# Side-chain swaps in a minibinder against a YbjN domain-containing protein

The target was a YbjN domain-containing protein from Exiguobacterium. Its binding site centered on a helix running through A147, F150, V154, M155, F157 and Q158, flanked by patches around K49, E68 and Y121.

Target sequence: MDQDRNSKDTNDNKVTPINQNSQPETNENGVTAVQQQYLEEFQAFLVEKGIPMEARENETHVFFMTQEKTPSGAEPMMMIVFSKTATDVELFARTITHVPDGVEDLPILNAINDFNQEFKYFRVVLDSDRDVTIASTIDLDHGFNPAAIFGHSVMMFQASDEVFAYLTKLYDQVQ

Starting binder, a helical chain of 81 residues: MAREYESFAELVEYILERLRELIEERYEEGGDDDDELLDALLDLFDENPAEGFAKFFESLIDADDDDDDIRDIFDELMDDL

Predicted structure:
């Protein structure tokens, strides 16, 4: 009967075992203390400034969301998404436009590539459903600034308008 | 008092308008020729407010000690919200 014992344990090169349960403690909602503080600060910032975003959550994330029309006619779902445990926030302008099935992919992908050379702080993505989204991720380990996070989302809202305006003109030209 | 905004789009429109005003105020206070960044921002805002905001925010993210006006303008913008 073979034992699955590892002989390294007899000459302990790590006296304290690697604690596989050393993940940060979470509260009743699965949120770490750090992320809970950031969420409370961000929500307080939205209330103080009268910024109209709705909060929702699932098992792993808290979402601040709004959907509004841009001047050129895009209606992105603007999202600011906090992980309950990781120290990051993800920003989205989802579904800026849907690329019609009759439009050839190559001109659209070339335009998206051009946008990604222009945009320094976020990226444009064509997903498998032919929806165009702008996305960014901010690492919170180096500082938490609600106003800067909000300003980042404003940039993405403005970029959504630019992307929509260009792509919709392109739809007509390549048909 | 803080403004009440019916929509995110209304808020962004106010931000763009107010930010341009704040940049102009700082440019005029600093004298004519000493702030190339503020002058360039005003030109961008007049051409395309979205580009003006993007350049302003890029300057805020990349700020060093020489960009105290940018931080002050952003702080004042946030206070006006």
């Amino acid at each position: 009967m073979d034992q699955d014992r590892n002989s390294k344990d007899t000459n302990d090169n790590k006296v304290t075992p690697i604690n596989q349960n050393s993940q940060p403690e979470t509260n009743e909602n699965g949120v770490t203390a750090v992320q809970q503080q950031y969420l409370e600060e961000f929500q307080a910032f939205l209330v103080e400034k009268g910024i109209p975003m709705e909060a929702r959550e699932n098992e792993t994330h808290v979402f601040f969301m709004t959907q509004e029309k841009t001047p050129s006619g895009a209606e992105p779902m603007m999202m600011i998404v906090f992980s309950k445990t990781a120290t990051d926030v993800e920003l989205f302008a989802r579904t800026i436009t849907h690329v019609p099935d009759g439009v050839e992919d190559l001109p659209i992908l070339n335009a998206i590539n051009d946008f990604n050379q222009e945009f320094k702080y976020f990226r444009v993505v064509l997903d498998s459903d032919r929806d165009v989204t702008i996305a960014s991720t901010i690492d919170l380990d180096h500082g938490f600034n609600p106003a800067a996070i909000f300003g980042h989302s404003v940039m993405m809202f403005q970029a959504s308008d630019e992307v929509f305006a260009y792509l919709t003109k392109l739809y007509d030209q390549v048909q | 008092m803080a403004r009440e905004y019916e929509s995110f789009a209304e808020l962004v429109e106010y931000i763009l308008e107010r930010l341009r005003e704040l940049i102009e105020e700082r440019y005029e206070e600093g004298g004519d020729d000493d702030d190339e960044l503020l002058d360039a921002l005003l030109d961008l805002f007049d051409e395309n407010p979205a580009e003006g905001f993007a350049k302003f925010f890029e300057s805020l993210i990349d700020a060093d000690d020489d960009d105290d006006d940018i931080r002050d303008i952003f702080d004042e913008l946030m206070d006006d919200l």

All structures and binding effects here came from computation, not from experiment. Each step made two swaps in the reference, the best design up to that point.

## Step 1: A to G at position 9, L to F at position 11

The variant scored far below the reference and could not be docked reliably. In the binder's first helix, A9 had rested on target E68 and F157, and L11 on I51 and F150. Glycine may have loosened the helix, or the ring may have crowded its neighbors.

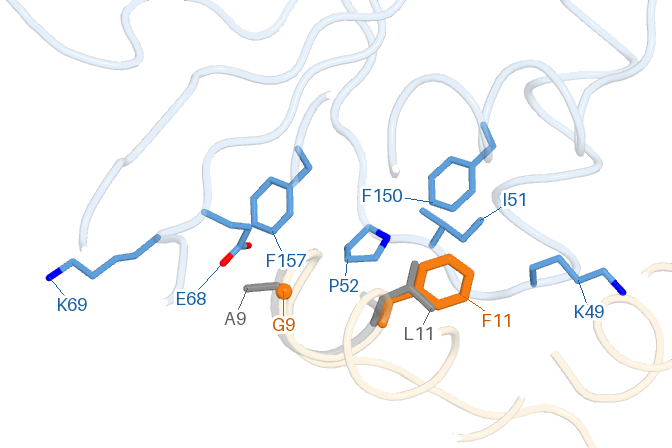
The swaps at positions 9 and 11 near target I51, E68, F150 and F157, with old side chains gray, new ones orange and target residues blue. These views use one predicted model apiece and draw its polar contacts as dashes; the discussion ignores those that don't recur across predictions.

## Step 2: V to I at position 12, L to F at position 16

Predicted affinity decreased sharply. Isoleucine kept valine's contacts with target V154 and F157 but lost Q158, while F16 reached V154 and Q158. Binder F8 also left target M53. Enlarging side chains a helical turn apart may have disturbed the fit.

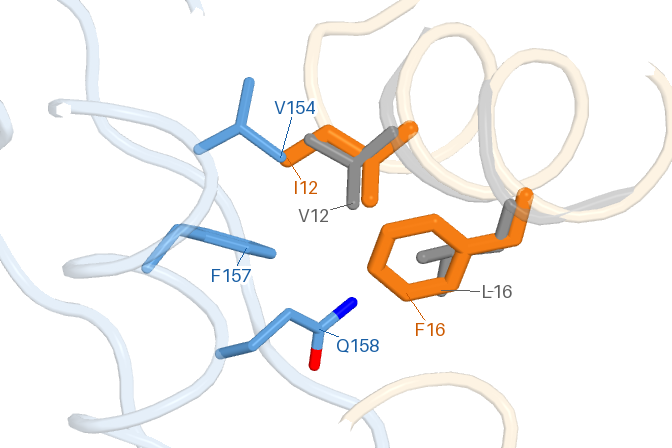
V to I at position 12 and L to F at position 16, beside target V154, F157 and Q158.

## Step 3: E to K at position 51, I to L at position 61

This pair scored above the reference and replaced it. In the third helix, position 51 had no consistent target contact with either charge, and leucine lay against target Y121 as isoleucine had. Binder F8 lost target M53. These contacts did not explain the gain.

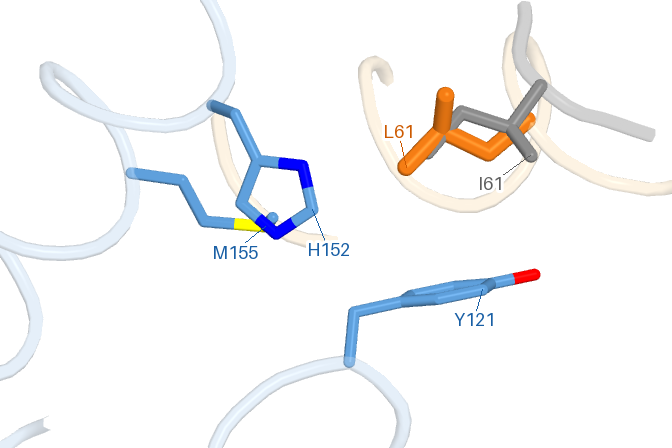
I to L at position 61, near target Y121, H152 and M155.

## Step 4: L to F at position 16, M to Q at position 78

The result was a large predicted loss, with no dependable binding geometry. Binder M78, in the fourth helix, had nestled against target F45, A147 and F150. A polar amide plausibly suited that greasy patch poorly, although F16 may have contributed.

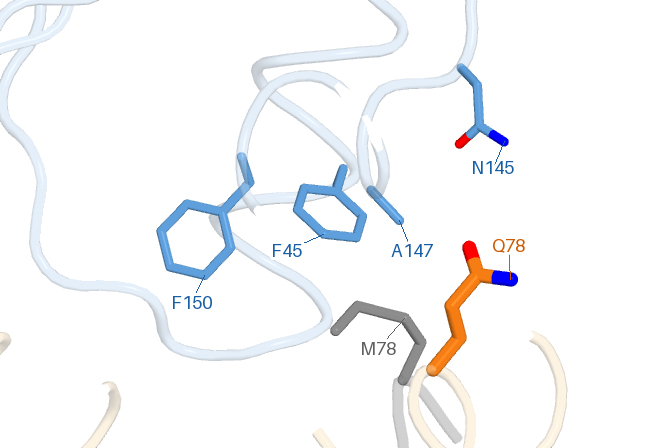
M to Q at position 78, near target F45, A147 and F150.

## Step 5: L to F at position 16, K to R at position 51

These swaps were computed to be unfavorable. F16 lay against target V154 and Q158, where leucine had only grazed Q158, and R51 formed new salt bridges with target E118 and E162. The added contacts left the loss unexplained.

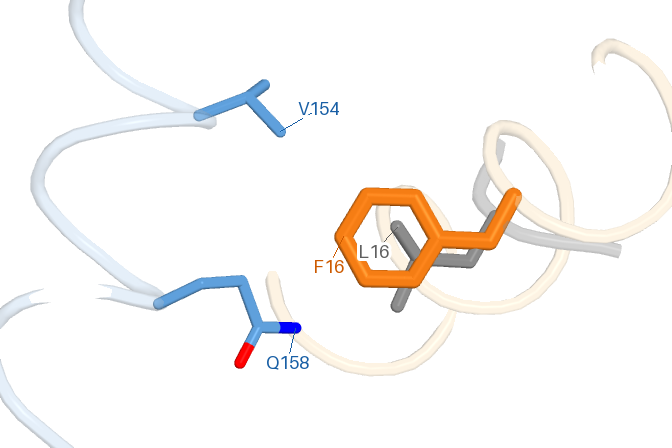
L to F at position 16, beside target V154 and Q158.

## Step 6: I to Q at position 15, A to P at position 50

Predicted affinity decreased steeply, and the binder's placement became uncertain. Binder I15 had covered target F150, and A50 had touched Q158. Glutamine put a polar group where a hydrophobic one had been, and proline may have distorted the third helix.

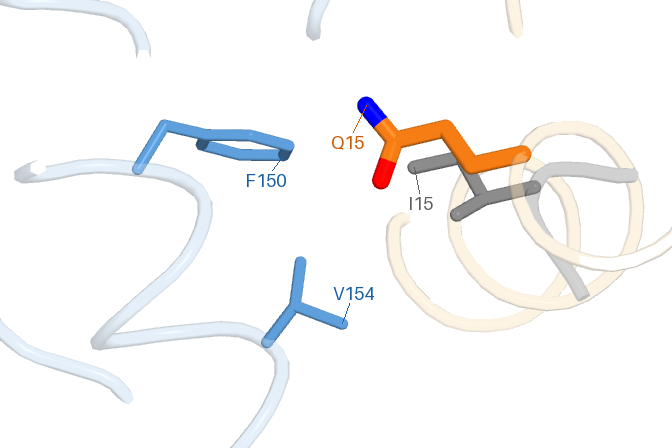
I to Q at position 15, near target F150 and V154.

## Step 7: A to E at position 9, L to E at position 61

The design scored far below the reference. E9 touched target F157 instead of E68, perhaps repelled by the like charge. E61 stayed on target Y121 and hydrogen-bonded to H152, and binder E58 gained a salt bridge to K120, but binder M78 lost F150. Partly burying the new charges may have cost more than those bonds returned.

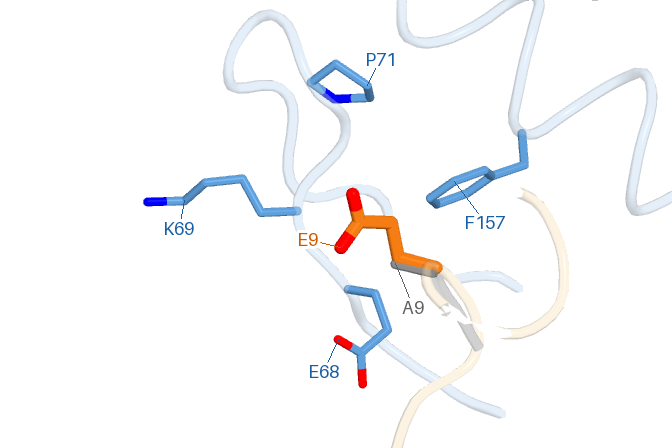
A to E at position 9, near target E68, K69 and F157.

## Step 8: F to L at position 8, D to K at position 79

A predicted loss followed. Leucine kept the ring's contacts with target T66, E68, F150 and F157 and added the target's M78, while the binder's own M78 lost F150. Position 79 only brushed target K49 before and after. Leucine may have filled the space less well, or the new lysine may have repelled K49.

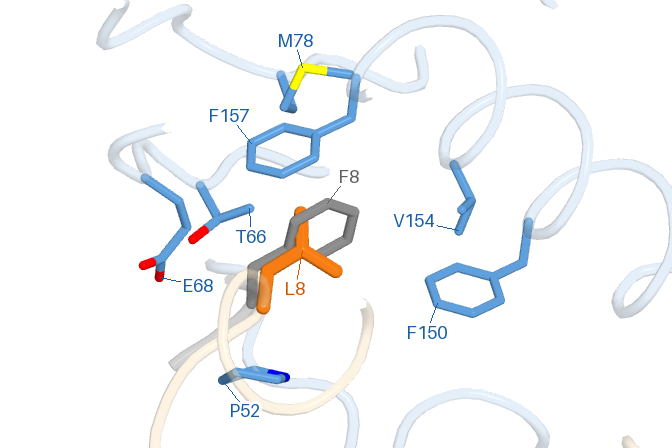
F to L at position 8, among target T66, E68, M78, F150 and F157.

## Step 9: L to F at position 11, F to A at position 53

This combination was computed to be strongly unfavorable and yielded no trustworthy complex. Alanine removed the ring that had covered target V154 and M155, probably leaving a cavity. F11 again replaced the leucine beside target I51 and F150, so neither swap could be blamed alone.

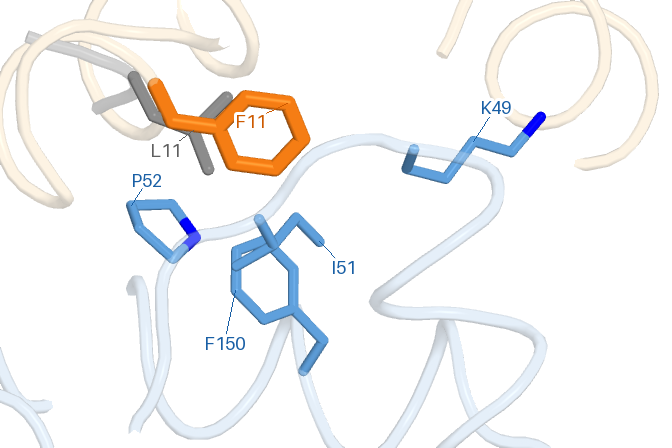
L to F at position 11, near target I51, P52 and F150.

## Step 10: A to T at position 54, M to I at position 78

Predicted affinity increased, and both swaps entered the reference. Threonine kept alanine's contact with target M155. Isoleucine gave up target F150 but retained F45, A147 and the backbone hydrogen bond to K49, while binder L16 settled against Q158. The branched side chains may have fitted more snugly.

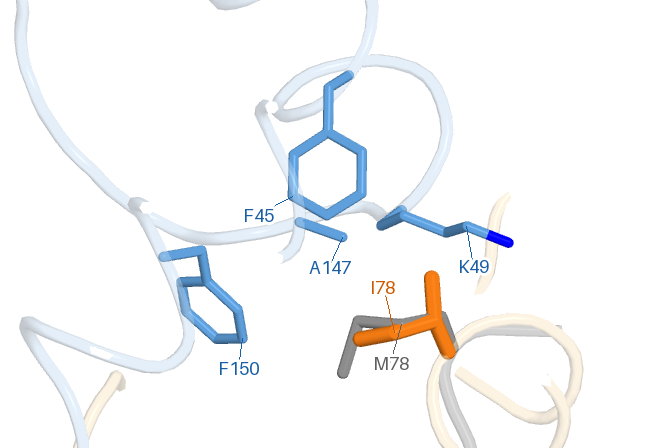
M to I at position 78, near target F45, K49, A147 and F150.

## Step 11: L to Y at position 11, F to N at position 57

The predicted loss was large, with no convincing docked arrangement. Binder F57 had spanned target A148, G151, H152 and M155, a surface that small, polar asparagine probably could not cover. Tyrosine may also have been too bulky for leucine's place against target I51 and F150.

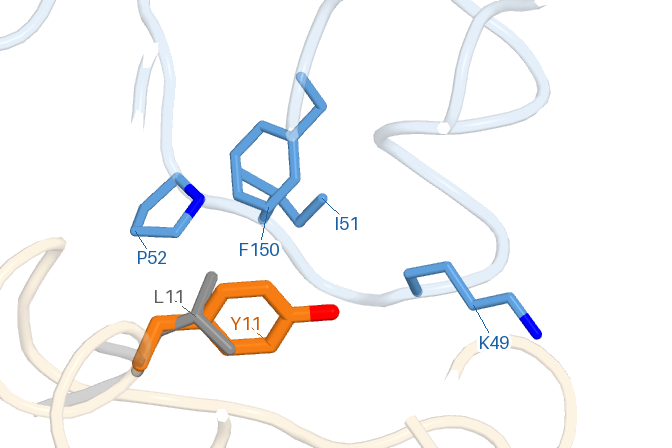
L to Y at position 11, near target I51, P52 and F150.

## Step 12: Y to F at position 5, L to N at position 61

The variant scored below the reference. Either ring at position 5 only skimmed target K49, G50 and P52. N61 still touched target Y121 but lost the backbone hydrogen bond to it, and binder A9 and L16 lost E68 and Q158, respectively. Together with step 7, this suggested a preference for nonpolar residues at position 61.

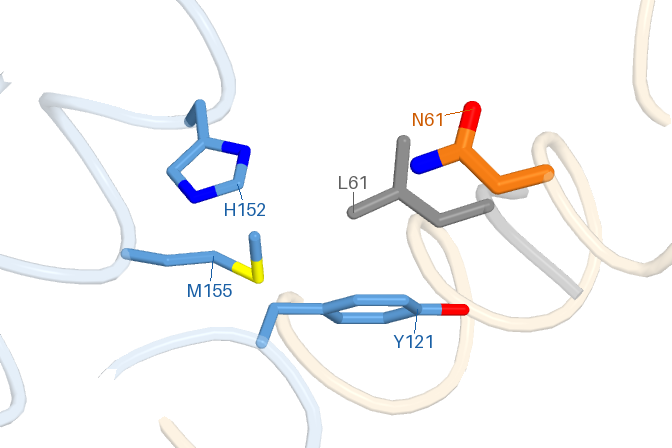
L to N at position 61, near target Y121, H152 and M155.

## Step 13: F to M at position 8, D to Y at position 79

Predicted affinity decreased. Methionine held target T66, E68 and F150 but lost F157, while Y79 remained marginal to K49. Binder A9 also lost target E68, and I78 lost F45. As in step 8, either the ring or the aspartate could have mattered.

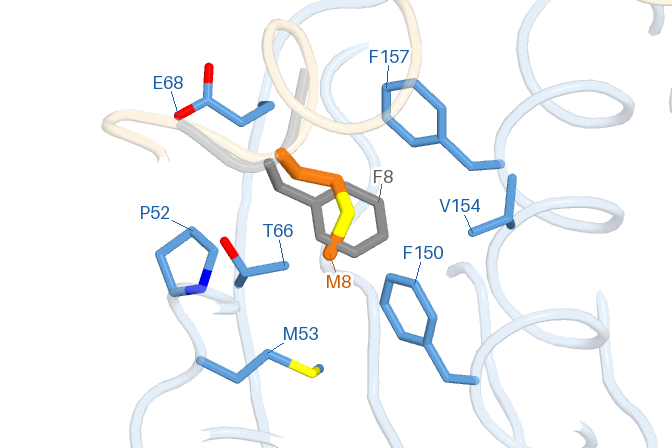
F to M at position 8, among target T66, E68, F150 and F157.

## Step 14: L to F at position 16, E to L at position 58

The pair was computed to be unfavorable. F16 kept leucine's contact with target Q158. L58 added target M155 to the existing Y121 contact, while binder A9 lost E68. Removing an acid near target K120 may have hurt, but F16 had also appeared only in lower-scoring designs.

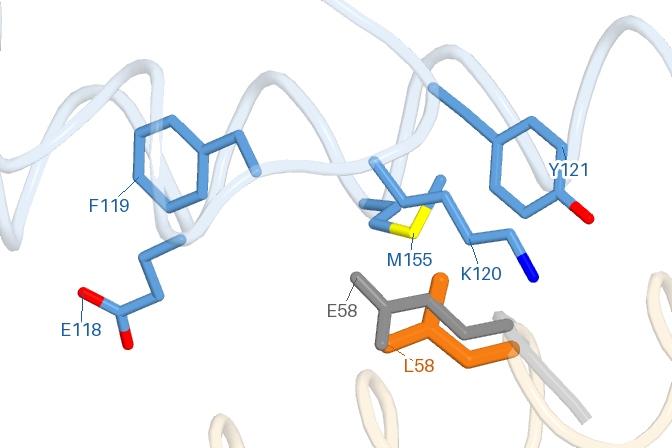
E to L at position 58, near target K120, Y121 and M155.

## Step 15: A to N at position 9, T to Y at position 54

Predicted affinity was essentially unchanged, so the reference stayed. N9 hydrogen-bonded to target E68 and the K69 backbone and touched F157. Y54 reached beyond target M155 to F119, F122 and the K120 backbone. The cost of stripping water from these polar groups may have offset their new bonds.

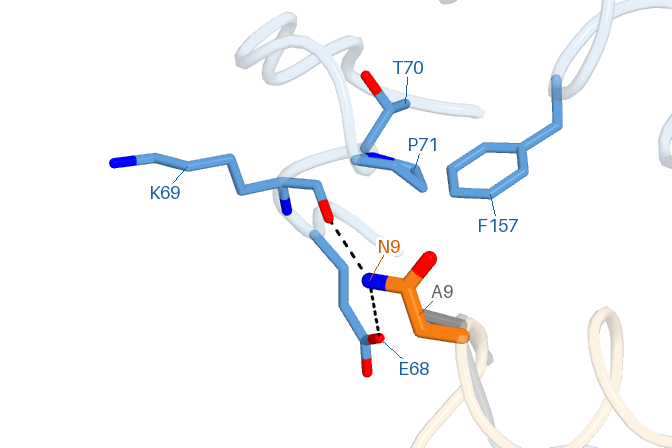
A to N at position 9, near target E68, K69 and F157.

## Step 16: E to M at position 6, L to N at position 16

These swaps brought a predicted gain and were carried forward. N16 replaced simple packing against target Q158 with a hydrogen bond, a natural pairing of amides. M6 grazed target G50 and P52, where glutamate had made no lasting contact. Binder R3 also bonded to the target's K49 backbone, A9 reached F157 and F53 reached G151, so the benefit may have been distributed.

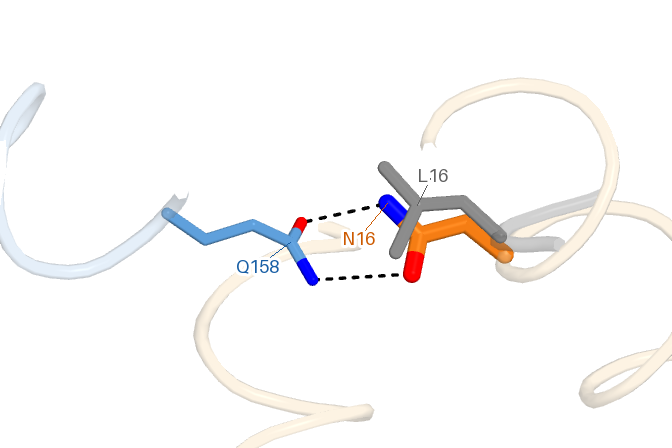
L to N at position 16, beside target Q158.

## Step 17: A to N at position 50, F to S at position 57

The design scored below the reference. N50 touched target Q158 as alanine had, but S57 kept only M155, leaving A148, G151 and H152. Binder F8, A9 and F53 also shed contacts. Losing the ring was the likelier cause, consistent with step 11.

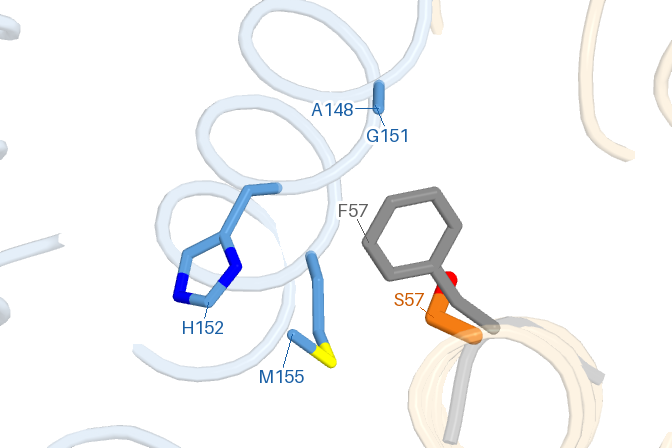
F to S at position 57, near target A148, G151, H152 and M155.

## Step 18: S to A at position 7, A to S at position 50

The variant scored about level with the reference and was not kept. Position 7 lost its hydrogen bond to target E68, while S50 gained one to the Q158 backbone. Binder F8 lost target E68 and F150. The gains and losses may have canceled.

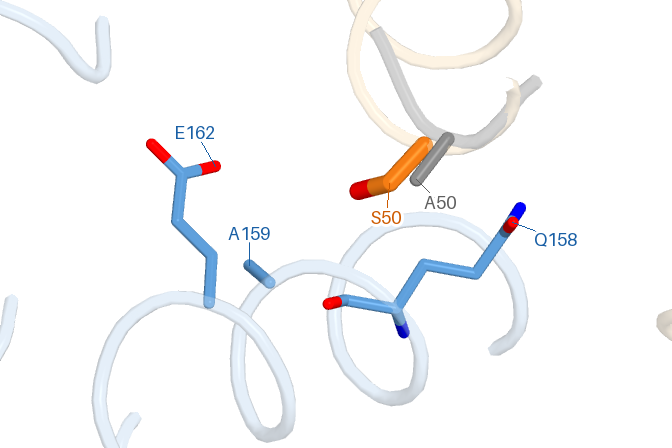
A to S at position 50, near target Q158, A159 and E162.

## What the target asks of a binder

The best design came from step 16. It carried M6, N16, K51, T54, L61 and I78, had a confidently modeled interface and scored far above the start.

Final sequence: MAREYMSFAELVEYINERLRELIEERYEEGGDDDDELLDALLDLFDENPAKGFTKFFESLLDADDDDDDIRDIFDELIDDL

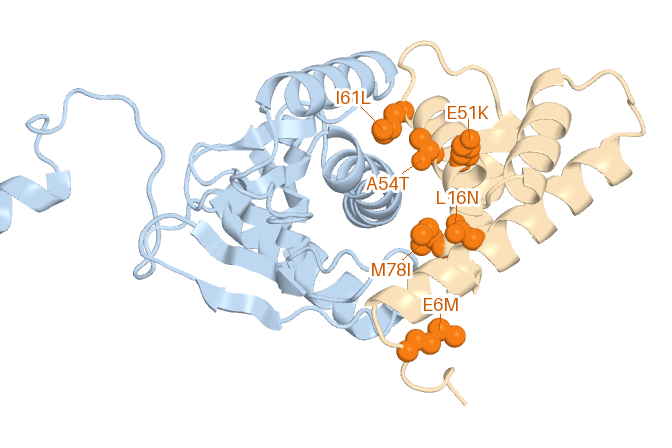
The final complex, with the target pale blue, the binder pale orange and side chains that differ from the start as orange spheres.

The predictions favored hydrophobic coverage of the target's central helix: aromatic rings at binder positions 8, 53 and 57, and aliphatic side chains at 11, 12 and 15. On the flanks, they favored leucine at 61 against target Y121 and isoleucine at 78 against F45 and A147. Polar residues suited the rim, where binder S7 bonded to target E68, N16 to Q158, and D62 to K120 and Y121.

The predictions argued against rings at binder positions 11 and 16, smaller replacements for the interface phenylalanines, polar residues at 15, 61 or 78, and glycine or acid at 9 or proline at 50. Because every swap came with a partner, these preferences remained inferences. Extra hydrogen bonds and salt bridges alone did not guarantee a predicted gain.